Reshaping a nanobody against an HxlR family transcriptional regulator

The target, an HxlR family regulator from Bacteroidota: MPVVIACRQNMIAIQDTLDVISGKWRIPIIVCLTMRPELSFTELKEELVYISAKVLSAELRFMEENNLVSREVKKTTTLTVKYSLTAYGRTLERLLFSLMDWGLTHRVQITGKQALEVSNEDYINALRANLPPVVPGIV

The starting nanobody: EVQLVESGGGLVQAGGSLRLFCAASGFTFSEYIMAWLRQAPGKRREWVALITISGAALYADSVKDRFTISRDNAKNTVSLQMNSLKPEDTAIYFCARMYLFGPDLWGQGTQVTVSS

This is the structural model for those sequences.
């Protein structure tokens, strides 16, 4: 395969990835659904401060159409729609981890600042909001 | 058997130094961000330091300029050099493996006691 053709194909693949994860809300939605395995539309809207219902609906539709999110009707005391990541959607977790690692390194490289920006209070607040613990549960 | 084992804790006088070590086994160490956390008596666990895959180090404000985190991917170890120790640094220190949302593995911890 000629180098020029291989470079072009690789650039298209990178662009396809960016098309999926780009935007203000795509990554935050993935993060919410990773931290909490099932969420209703209302629960997602509450976690994603300032997102409009119209925008959230459009984002979830896009993610469903790309097989990243599944939508399920739960028949409990009341009919409830729940959203979760598909197995395919969960494959994005390693990519996001790589982006986070590069971003942390880049911030130190550019600013020279070696301060941790996530406070211990953010961990406590996640526990109070009944999110799954990201850090092993200690009371 | 995936595990992290901390060592190097002990009793030290205020103003002194101590070096903690963490040995990792059972996973590909070089592919993970590593961290140190600590828990003082009666307090909640707090972040101390984090080191990225490429070796960039980040610190809590309370330990910046006194503590140095480093990693050795050949030996599967992460270490914490602690200088100018204060009584408020007294805590159990935990080594942690980081994933996207925080630690997903840590050890039993090593006690550090700083006397005045």
């Amino acid at each position: 395969m000629p180098v020029v053709i291989a470079c072009r194909q690789n650039m298209i693949a990178i662009q396809d990835t960016l098309d999926v994860i780009s935007g203000k809300w795509r990554i935050p939605i993935i993060v919410c659904l990773t931290m909490r395995p099932e969420l209703s539309f209302t629960e997602l809207k509450e976690e994603l401060v300032y997102i409009s219902a119209k925008v959230l609906s459009a984002e979830l539709r896009f993610m469903e159409e790309n097989n990243l999110v599944s939508r399920e009707v739960k028949k409990t005391t009341t009919l409830t729609v729940k959203y979760s990541l598909t197995a395919y959607g969960r494959t994005l977790e390693r990519l996001l981890f790589s982006l986070m690692d590069w971003g942390l390194t880049h911030r130190v490289q550019i600013t020279g600042k070696q301060a941790l920006e996530v406070s211990n209070e953010d961990y406590i607040n996640a526990l109070r909001a009944n999110l799954p613990p990201v850090v092993p549960g200690i009371v | 058997e995936v595990q992290l084992v901390e060592s190097g804790g002990g009793l030290v006088q205020a103003g002194g130094s101590l070096r903690l070590f963490c040995a990792a086994s059972g996973f590909t160490f070089s592919e993970y961000i590593m961290a140190w956390l600590r828990q003082a008596p009666g307090k909640r666990r707090e972040w101390v330091a984090l080191i990225t895959i490429s070796g960039a180090a980040l610190y809590a404000d309370s330990v910046k300029d006194r503590f140095t985190i480093s990693r050795d991917n050949a030996k599967n170890t992460v270490s914490l050099q602690m200088n100018s120790l204060k009584p408020e640094d007294t805590a159990i220190y935990f080594c942690a493996r980081m994933y996207l949302f925080g630690p997903d593995l840590w050890g039993q911890g090593t006690q550090v006691t700083v006397s005045s």

The site is largely helical. The binder's CDR2 lies against target Asp101, Leu104, Thr105 and Val108 and follows a loop from Gln114 to Leu116. CDR3 reaches target Thr34, Met35, Leu96 and Phe97, CDR1 sits by Phe97, and framework Trp47 meets Leu116 and Asn120.

All structures and binding effects here are a model's estimates, and none has been measured. Numbering is sequential along each chain, with no antibody scheme. Each design makes its swaps in the incumbent, the best binder so far, and is compared with it.

1. Ile33Gly/Tyr99Arg changes CDR1 and CDR3. Binder Ile33 rests against target Phe97 and Asp101, and Tyr99 also leans on Phe97. The design is predicted to bind worse, and its placement becomes uncertain. Stripping hydrophobic cover from Phe97 may be the cost, though neither swap can be blamed individually.

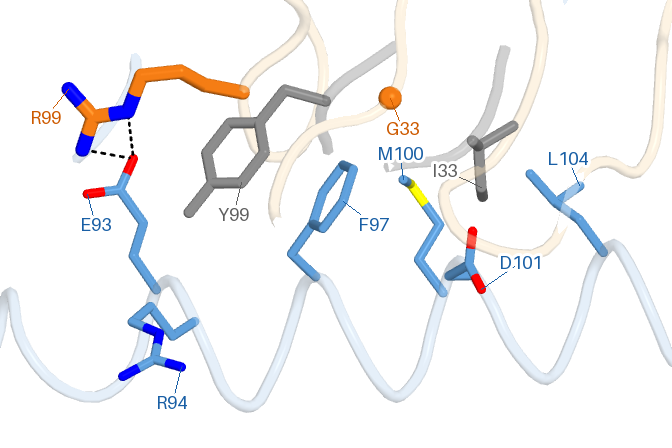
Ile33Gly/Tyr99Arg near target Glu93, Phe97 and Asp101, with old side chains in gray, new ones in orange and target residues in blue. Only one of the repeated predictions is pictured each time, with dashes for its possible hydrogen bonds; the text goes by what most predictions agree on, which may be fewer bonds.

2. Leu58Gln replaces a CDR2 leucine nestled among target Val108, Gln114 and Leu116. The modelled interaction gets much weaker, with no reliable pose. Glutamine probably brings a polar amide into a greasy patch that cannot repay it for the water it sheds.

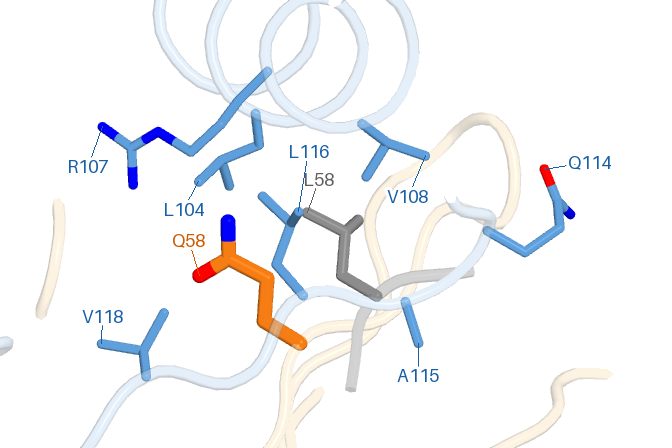
Leu58Gln beside target Val108, Gln114 and Leu116.

3. Ile53Gly removes a CDR2 side chain that contacts target Phe97 and Asp101, at a position whose backbone also hydrogen bonds to Asp101. Predicted binding falls sharply, and the binder finds no settled position. Glycine could still make the backbone bond, so lost packing and a floppier loop are the likelier causes.

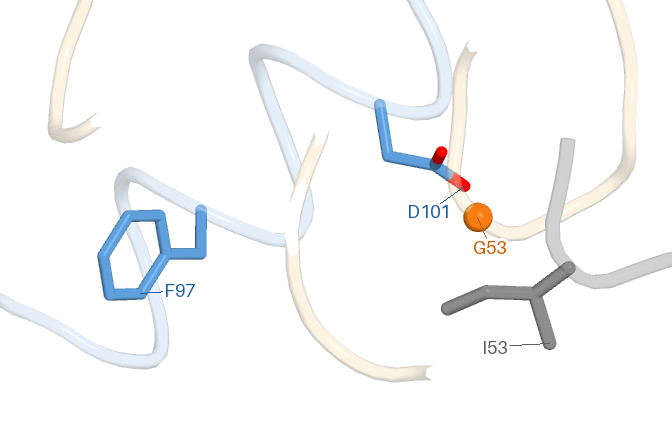
Ile53Gly next to target Phe97 and Asp101.

4. Leu58Met/Leu100Met exchanges two binder leucines, the first lying against target Val108, Gln114 and Leu116, the second against target Leu96 and Met100. This design is predicted to bind far worse, and its contacts cannot be trusted. Methionine is hydrophobic but unbranched and more flexible, so shape may matter at one or both positions.

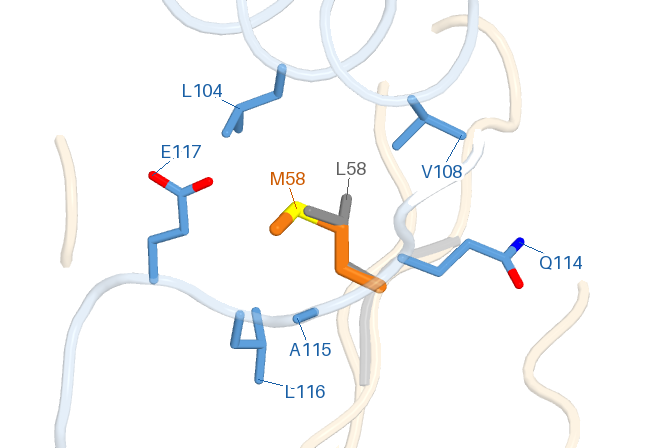
Leu58Met near target Val108, Gln114 and Leu116, with the variant laid onto the earlier design's pose.

5. In Thr52His/Phe101Ser, the outgoing threonine touches target Leu104 and hydrogen bonds to Thr105, while the phenylalanine covers target Val31, Thr34 and Met35. The modelled interaction becomes far weaker, leaving no dependable pose. Histidine may crowd the helix, and serine may leave a hydrophobic patch bare. Either could be enough.

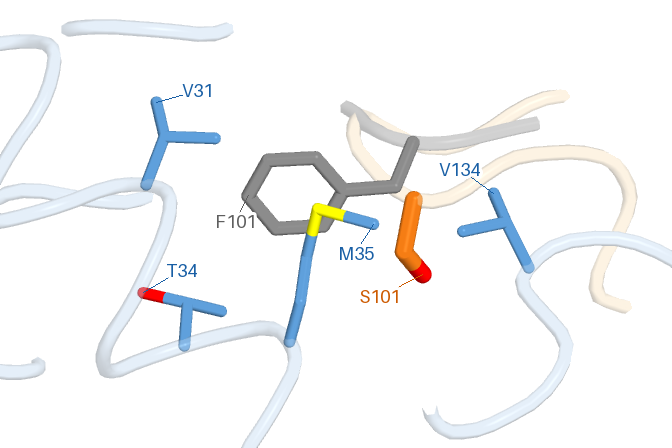
Phe101Ser near target Val31, Thr34 and Met35, with the variant laid onto the earlier design's pose.

6. Ile53Thr returns to the isoleucine that meets target Phe97 and Asp101. The design is predicted to bind better and becomes the incumbent. Thr53 gives up Phe97 but stays against Asp101, keeping the backbone hydrogen bond and adding one from its side chain. Threonine branches at the beta carbon, as isoleucine does, so it plausibly preserves the local shape while offering the carboxylate a hydroxyl.

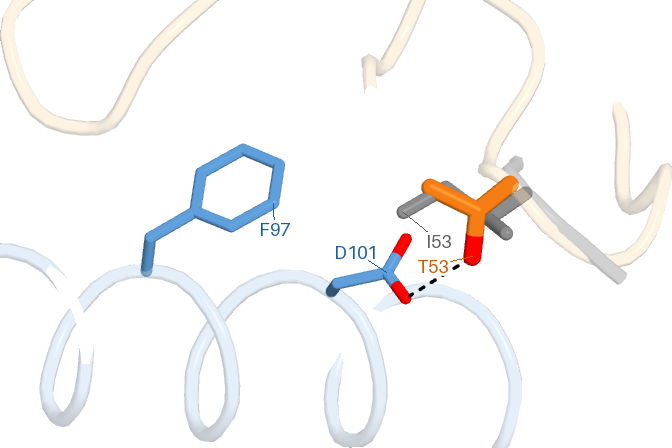
Ile53Thr beside target Phe97 and Asp101.

7. Tyr99Leu/Phe101Ile turns two CDR3 aromatics aliphatic. In the incumbent, Tyr99 lies against target Arg94 and Phe97, and Phe101 against Thr34 and Met35. The modelled interaction gets stronger, and both swaps are carried forward. The binder shifts, with Ile101 retaining Thr34 and Met35 and Leu99 only grazing target Phe97 and Met100. No added contact at these positions explains the gain, though smaller side chains may let the loop settle more comfortably.

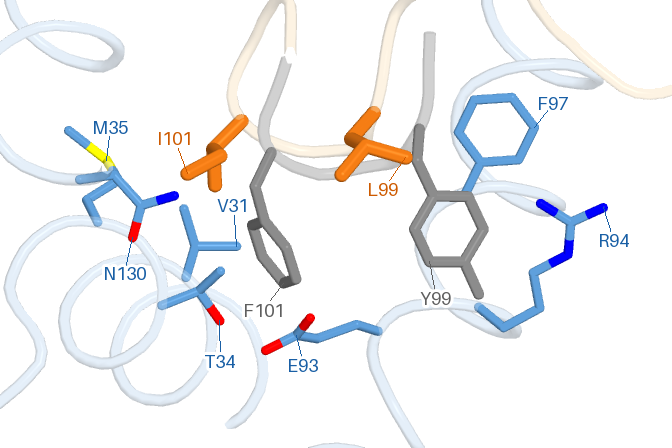
Tyr99Leu/Phe101Ile near target Thr34, Met35, Arg94 and Phe97.

8. Thr53Tyr puts a phenol in place of the threonine that hydrogen bonds to target Asp101. The prediction is for much worse binding, without a clear docking position. Tyrosine also has a hydroxyl, but carries it at the far end of a bulky ring, probably too far out to serve the same carboxylate.

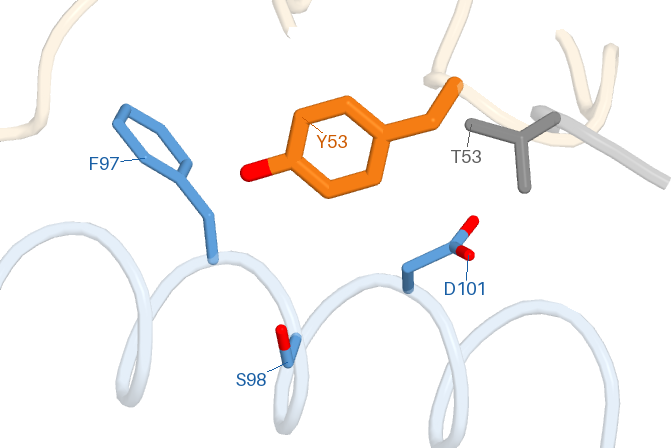
Thr53Tyr near target Phe97, Ser98 and Asp101.

9. Thr52Ile/Asp104Tyr alters the binder threonine that meets target Leu104 and Thr105, along with a CDR3 aspartate that has no lasting target contact. The modelled interaction weakens greatly, and the pose is unreliable. Isoleucine keeps the branching but cannot supply the hydroxyl for Thr105. That is a plausible cause, although the new tyrosine could also disturb CDR3.

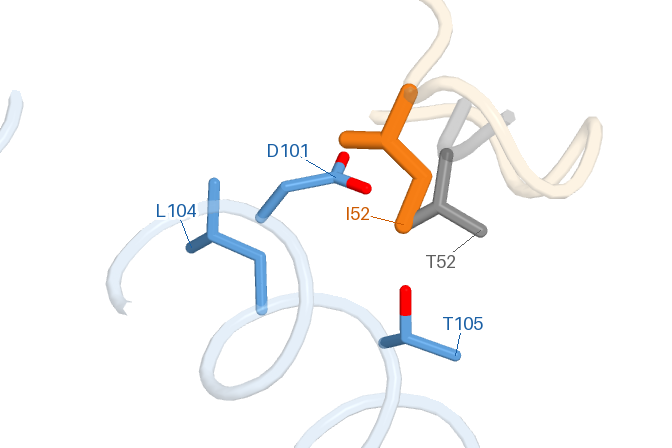
Thr52Ile beside target Asp101, Leu104 and Thr105.

10. Thr52Phe changes that same threonine alone, replacing the partner of target Leu104 and Thr105 with an aromatic ring. It is predicted to bind far worse, and no convincing complex emerges. The ring forfeits the hydrogen bond and probably needs more room than the helix allows.

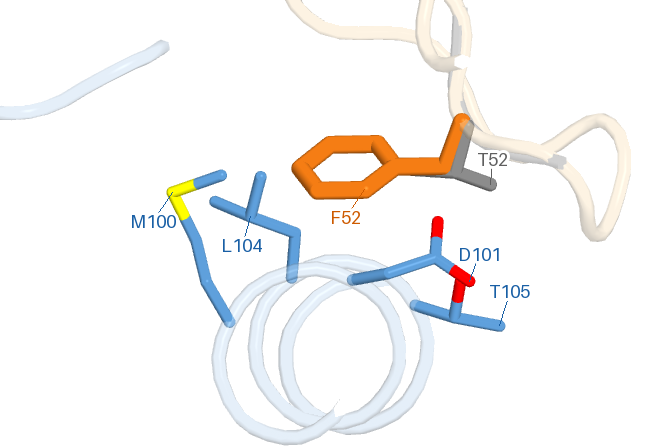
Thr52Phe near target Leu104 and Thr105, with the variant laid onto the earlier design's pose.

11. Tyr32Asn/Leu105Tyr involves a CDR1 tyrosine that just brushes target Phe97 and a CDR3 leucine with no consistent contact. Predicted binding is about the same, so the incumbent stays. The pose moves, yet Asn32 still only skims Phe97 and binder Tyr105 finds no regular partner. Both positions appear peripheral.

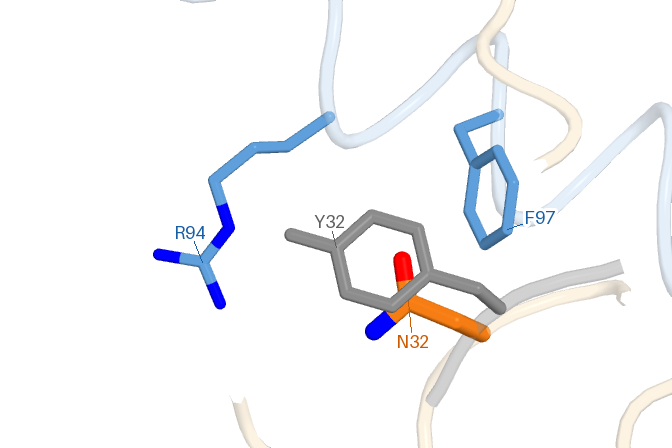
Tyr32Asn near target Arg94 and Phe97.

12. Thr53Ala trims the threonine that holds target Asp101 through both backbone and side chain. The modelled interaction gets much weaker. Ala53 keeps the backbone hydrogen bond but loses the side-chain bond and the packing. Since isoleucine served here without a hydroxyl, the loss probably reflects missing branched bulk as well as missing polarity.

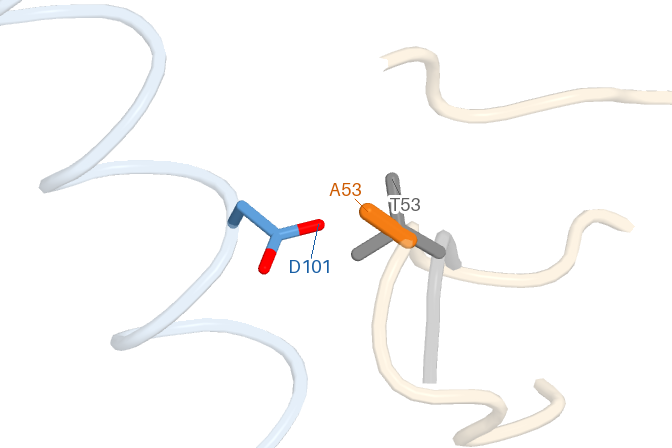
Thr53Ala beside target Asp101.

13. Thr52Gln offers a longer polar side chain where threonine contacts target Leu104 and hydrogen bonds to Thr105. The design is predicted to bind far worse, with its position left in doubt. Polarity alone seems insufficient. Every replacement tried here is larger than threonine, which suggests a tight space suited to a short hydrogen-bonding group.

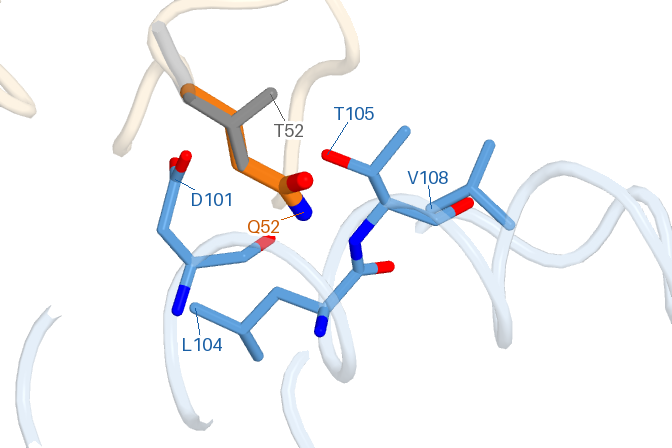
Thr52Gln near target Leu104 and Thr105, with the variant laid onto the earlier design's pose.

14. Met98Ala shortens a CDR3 residue in only glancing contact with target Phe97. The modelled interaction is essentially unchanged, and the swap is not kept. Ala98 has the same faint contact, so the long methionine side chain apparently adds little to the interface.

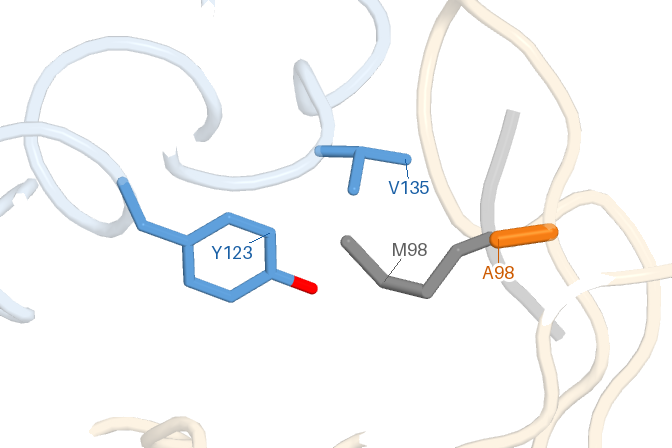
Met98Ala with target Tyr123 and Val135.

15. Ser54Asn/Leu58Val changes two CDR2 residues. Ser54 hydrogen bonds to target Thr105, and Leu58 now sits among target Leu104, Val108 and Leu116. The design is predicted to bind worse. Asn54 hardly reaches Asp101 and Thr105, and Val58 only grazes Val108. The binder shifts, and the backbone hydrogen bonds from its Ala57 and Tyr59 to the target's Gln114 to Leu116 loop disappear. Valine may be too short to anchor that stretch, though asparagine could share the blame.

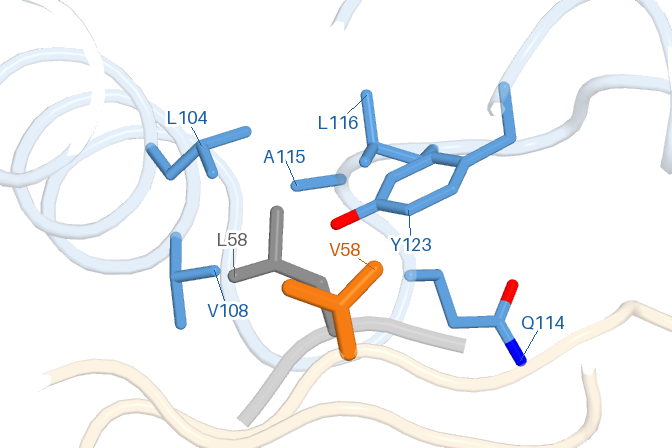
Leu58Val near target Leu104, Val108, Gln114 and Leu116.

16. Ser54Ala/Leu99Arg replaces the serine that bonds to target Thr105 and the leucine that skims target Phe97 and Met100. The modelled interaction gets stronger, making this the incumbent. Arg99 forms a salt bridge with target Glu93, while Ala54 keeps only a faint contact with Thr105. As the pose shifts, binder Pro103 comes against target Leu127 and Tyr59 loses its backbone bond to Leu116. The charge pair is the likeliest benefit, but it is not tested alone. Arg99 also appears in design 1, so the predicted loss there may stem from Ile33Gly or from the different surrounding residues.

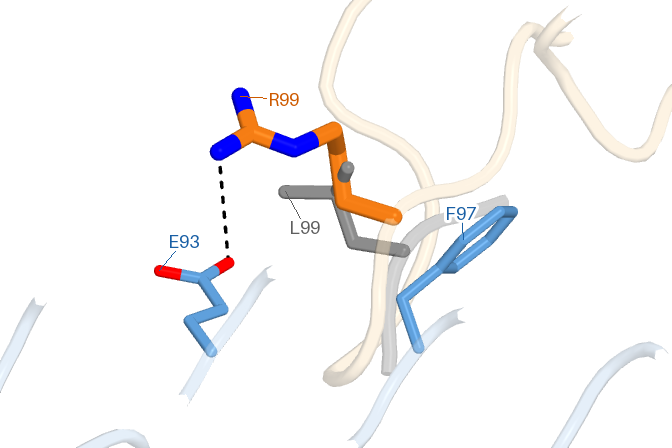
Leu99Arg beside target Glu93 and Phe97.

Design 16 is the best overall. It differs from the start by Ile53Thr/Ser54Ala/Tyr99Arg/Phe101Ile and is predicted to bind far better, with a confidently modelled interface.

Its sequence: EVQLVESGGGLVQAGGSLRLFCAASGFTFSEYIMAWLRQAPGKRREWVALITTAGAALYADSVKDRFTISRDNAKNTVSLQMNSLKPEDTAIYFCARMRLIGPDLWGQGTQVTVSS

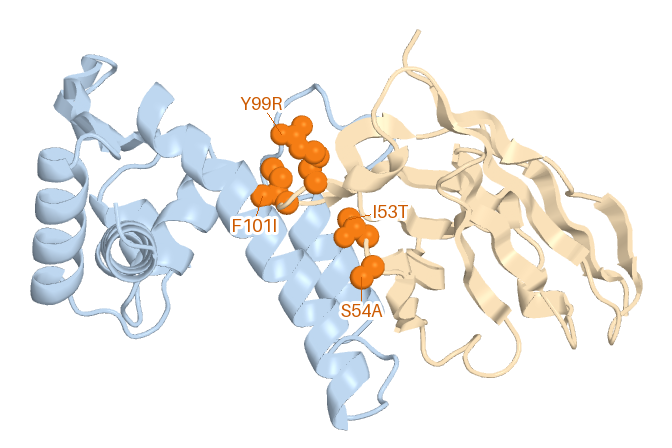
The whole final complex, with the target in pale blue, the binder in pale orange and side chains that differ from the start as orange spheres.

The predictions favor a closely fitted CDR2. Binder position 52 suits threonine, lying against target Leu104 and hydrogen bonding to Thr105. Position 53 favors a compact, beta-branched side chain, best of all threonine with its hydroxyl for target Asp101. Position 58 suits leucine, which fills the patch by target Val108 and Leu116 while its neighbors' backbone bonds to Gln114. The hydroxyl at position 54 appears dispensable.

In CDR3, the favored combination is arginine at 99 facing target Glu93, leucine at 100 against Leu96 and Phe97, and hydrophobic isoleucine at 101 over Thr34 and Met35. Binder Ile33 covers target Phe97, and Trp47, never varied, spans target Leu116, Asn120, Tyr123 and Ile124. Binder positions 32, 98 and 105 look tolerant of the swaps tried.

The predictions argue against larger side chains at binder position 52, against tiny or aromatic ones at 53, and against glutamine at 58. On less direct evidence from paired swaps, they also disfavor methionine or valine at 58, glycine at 33 and serine at 101.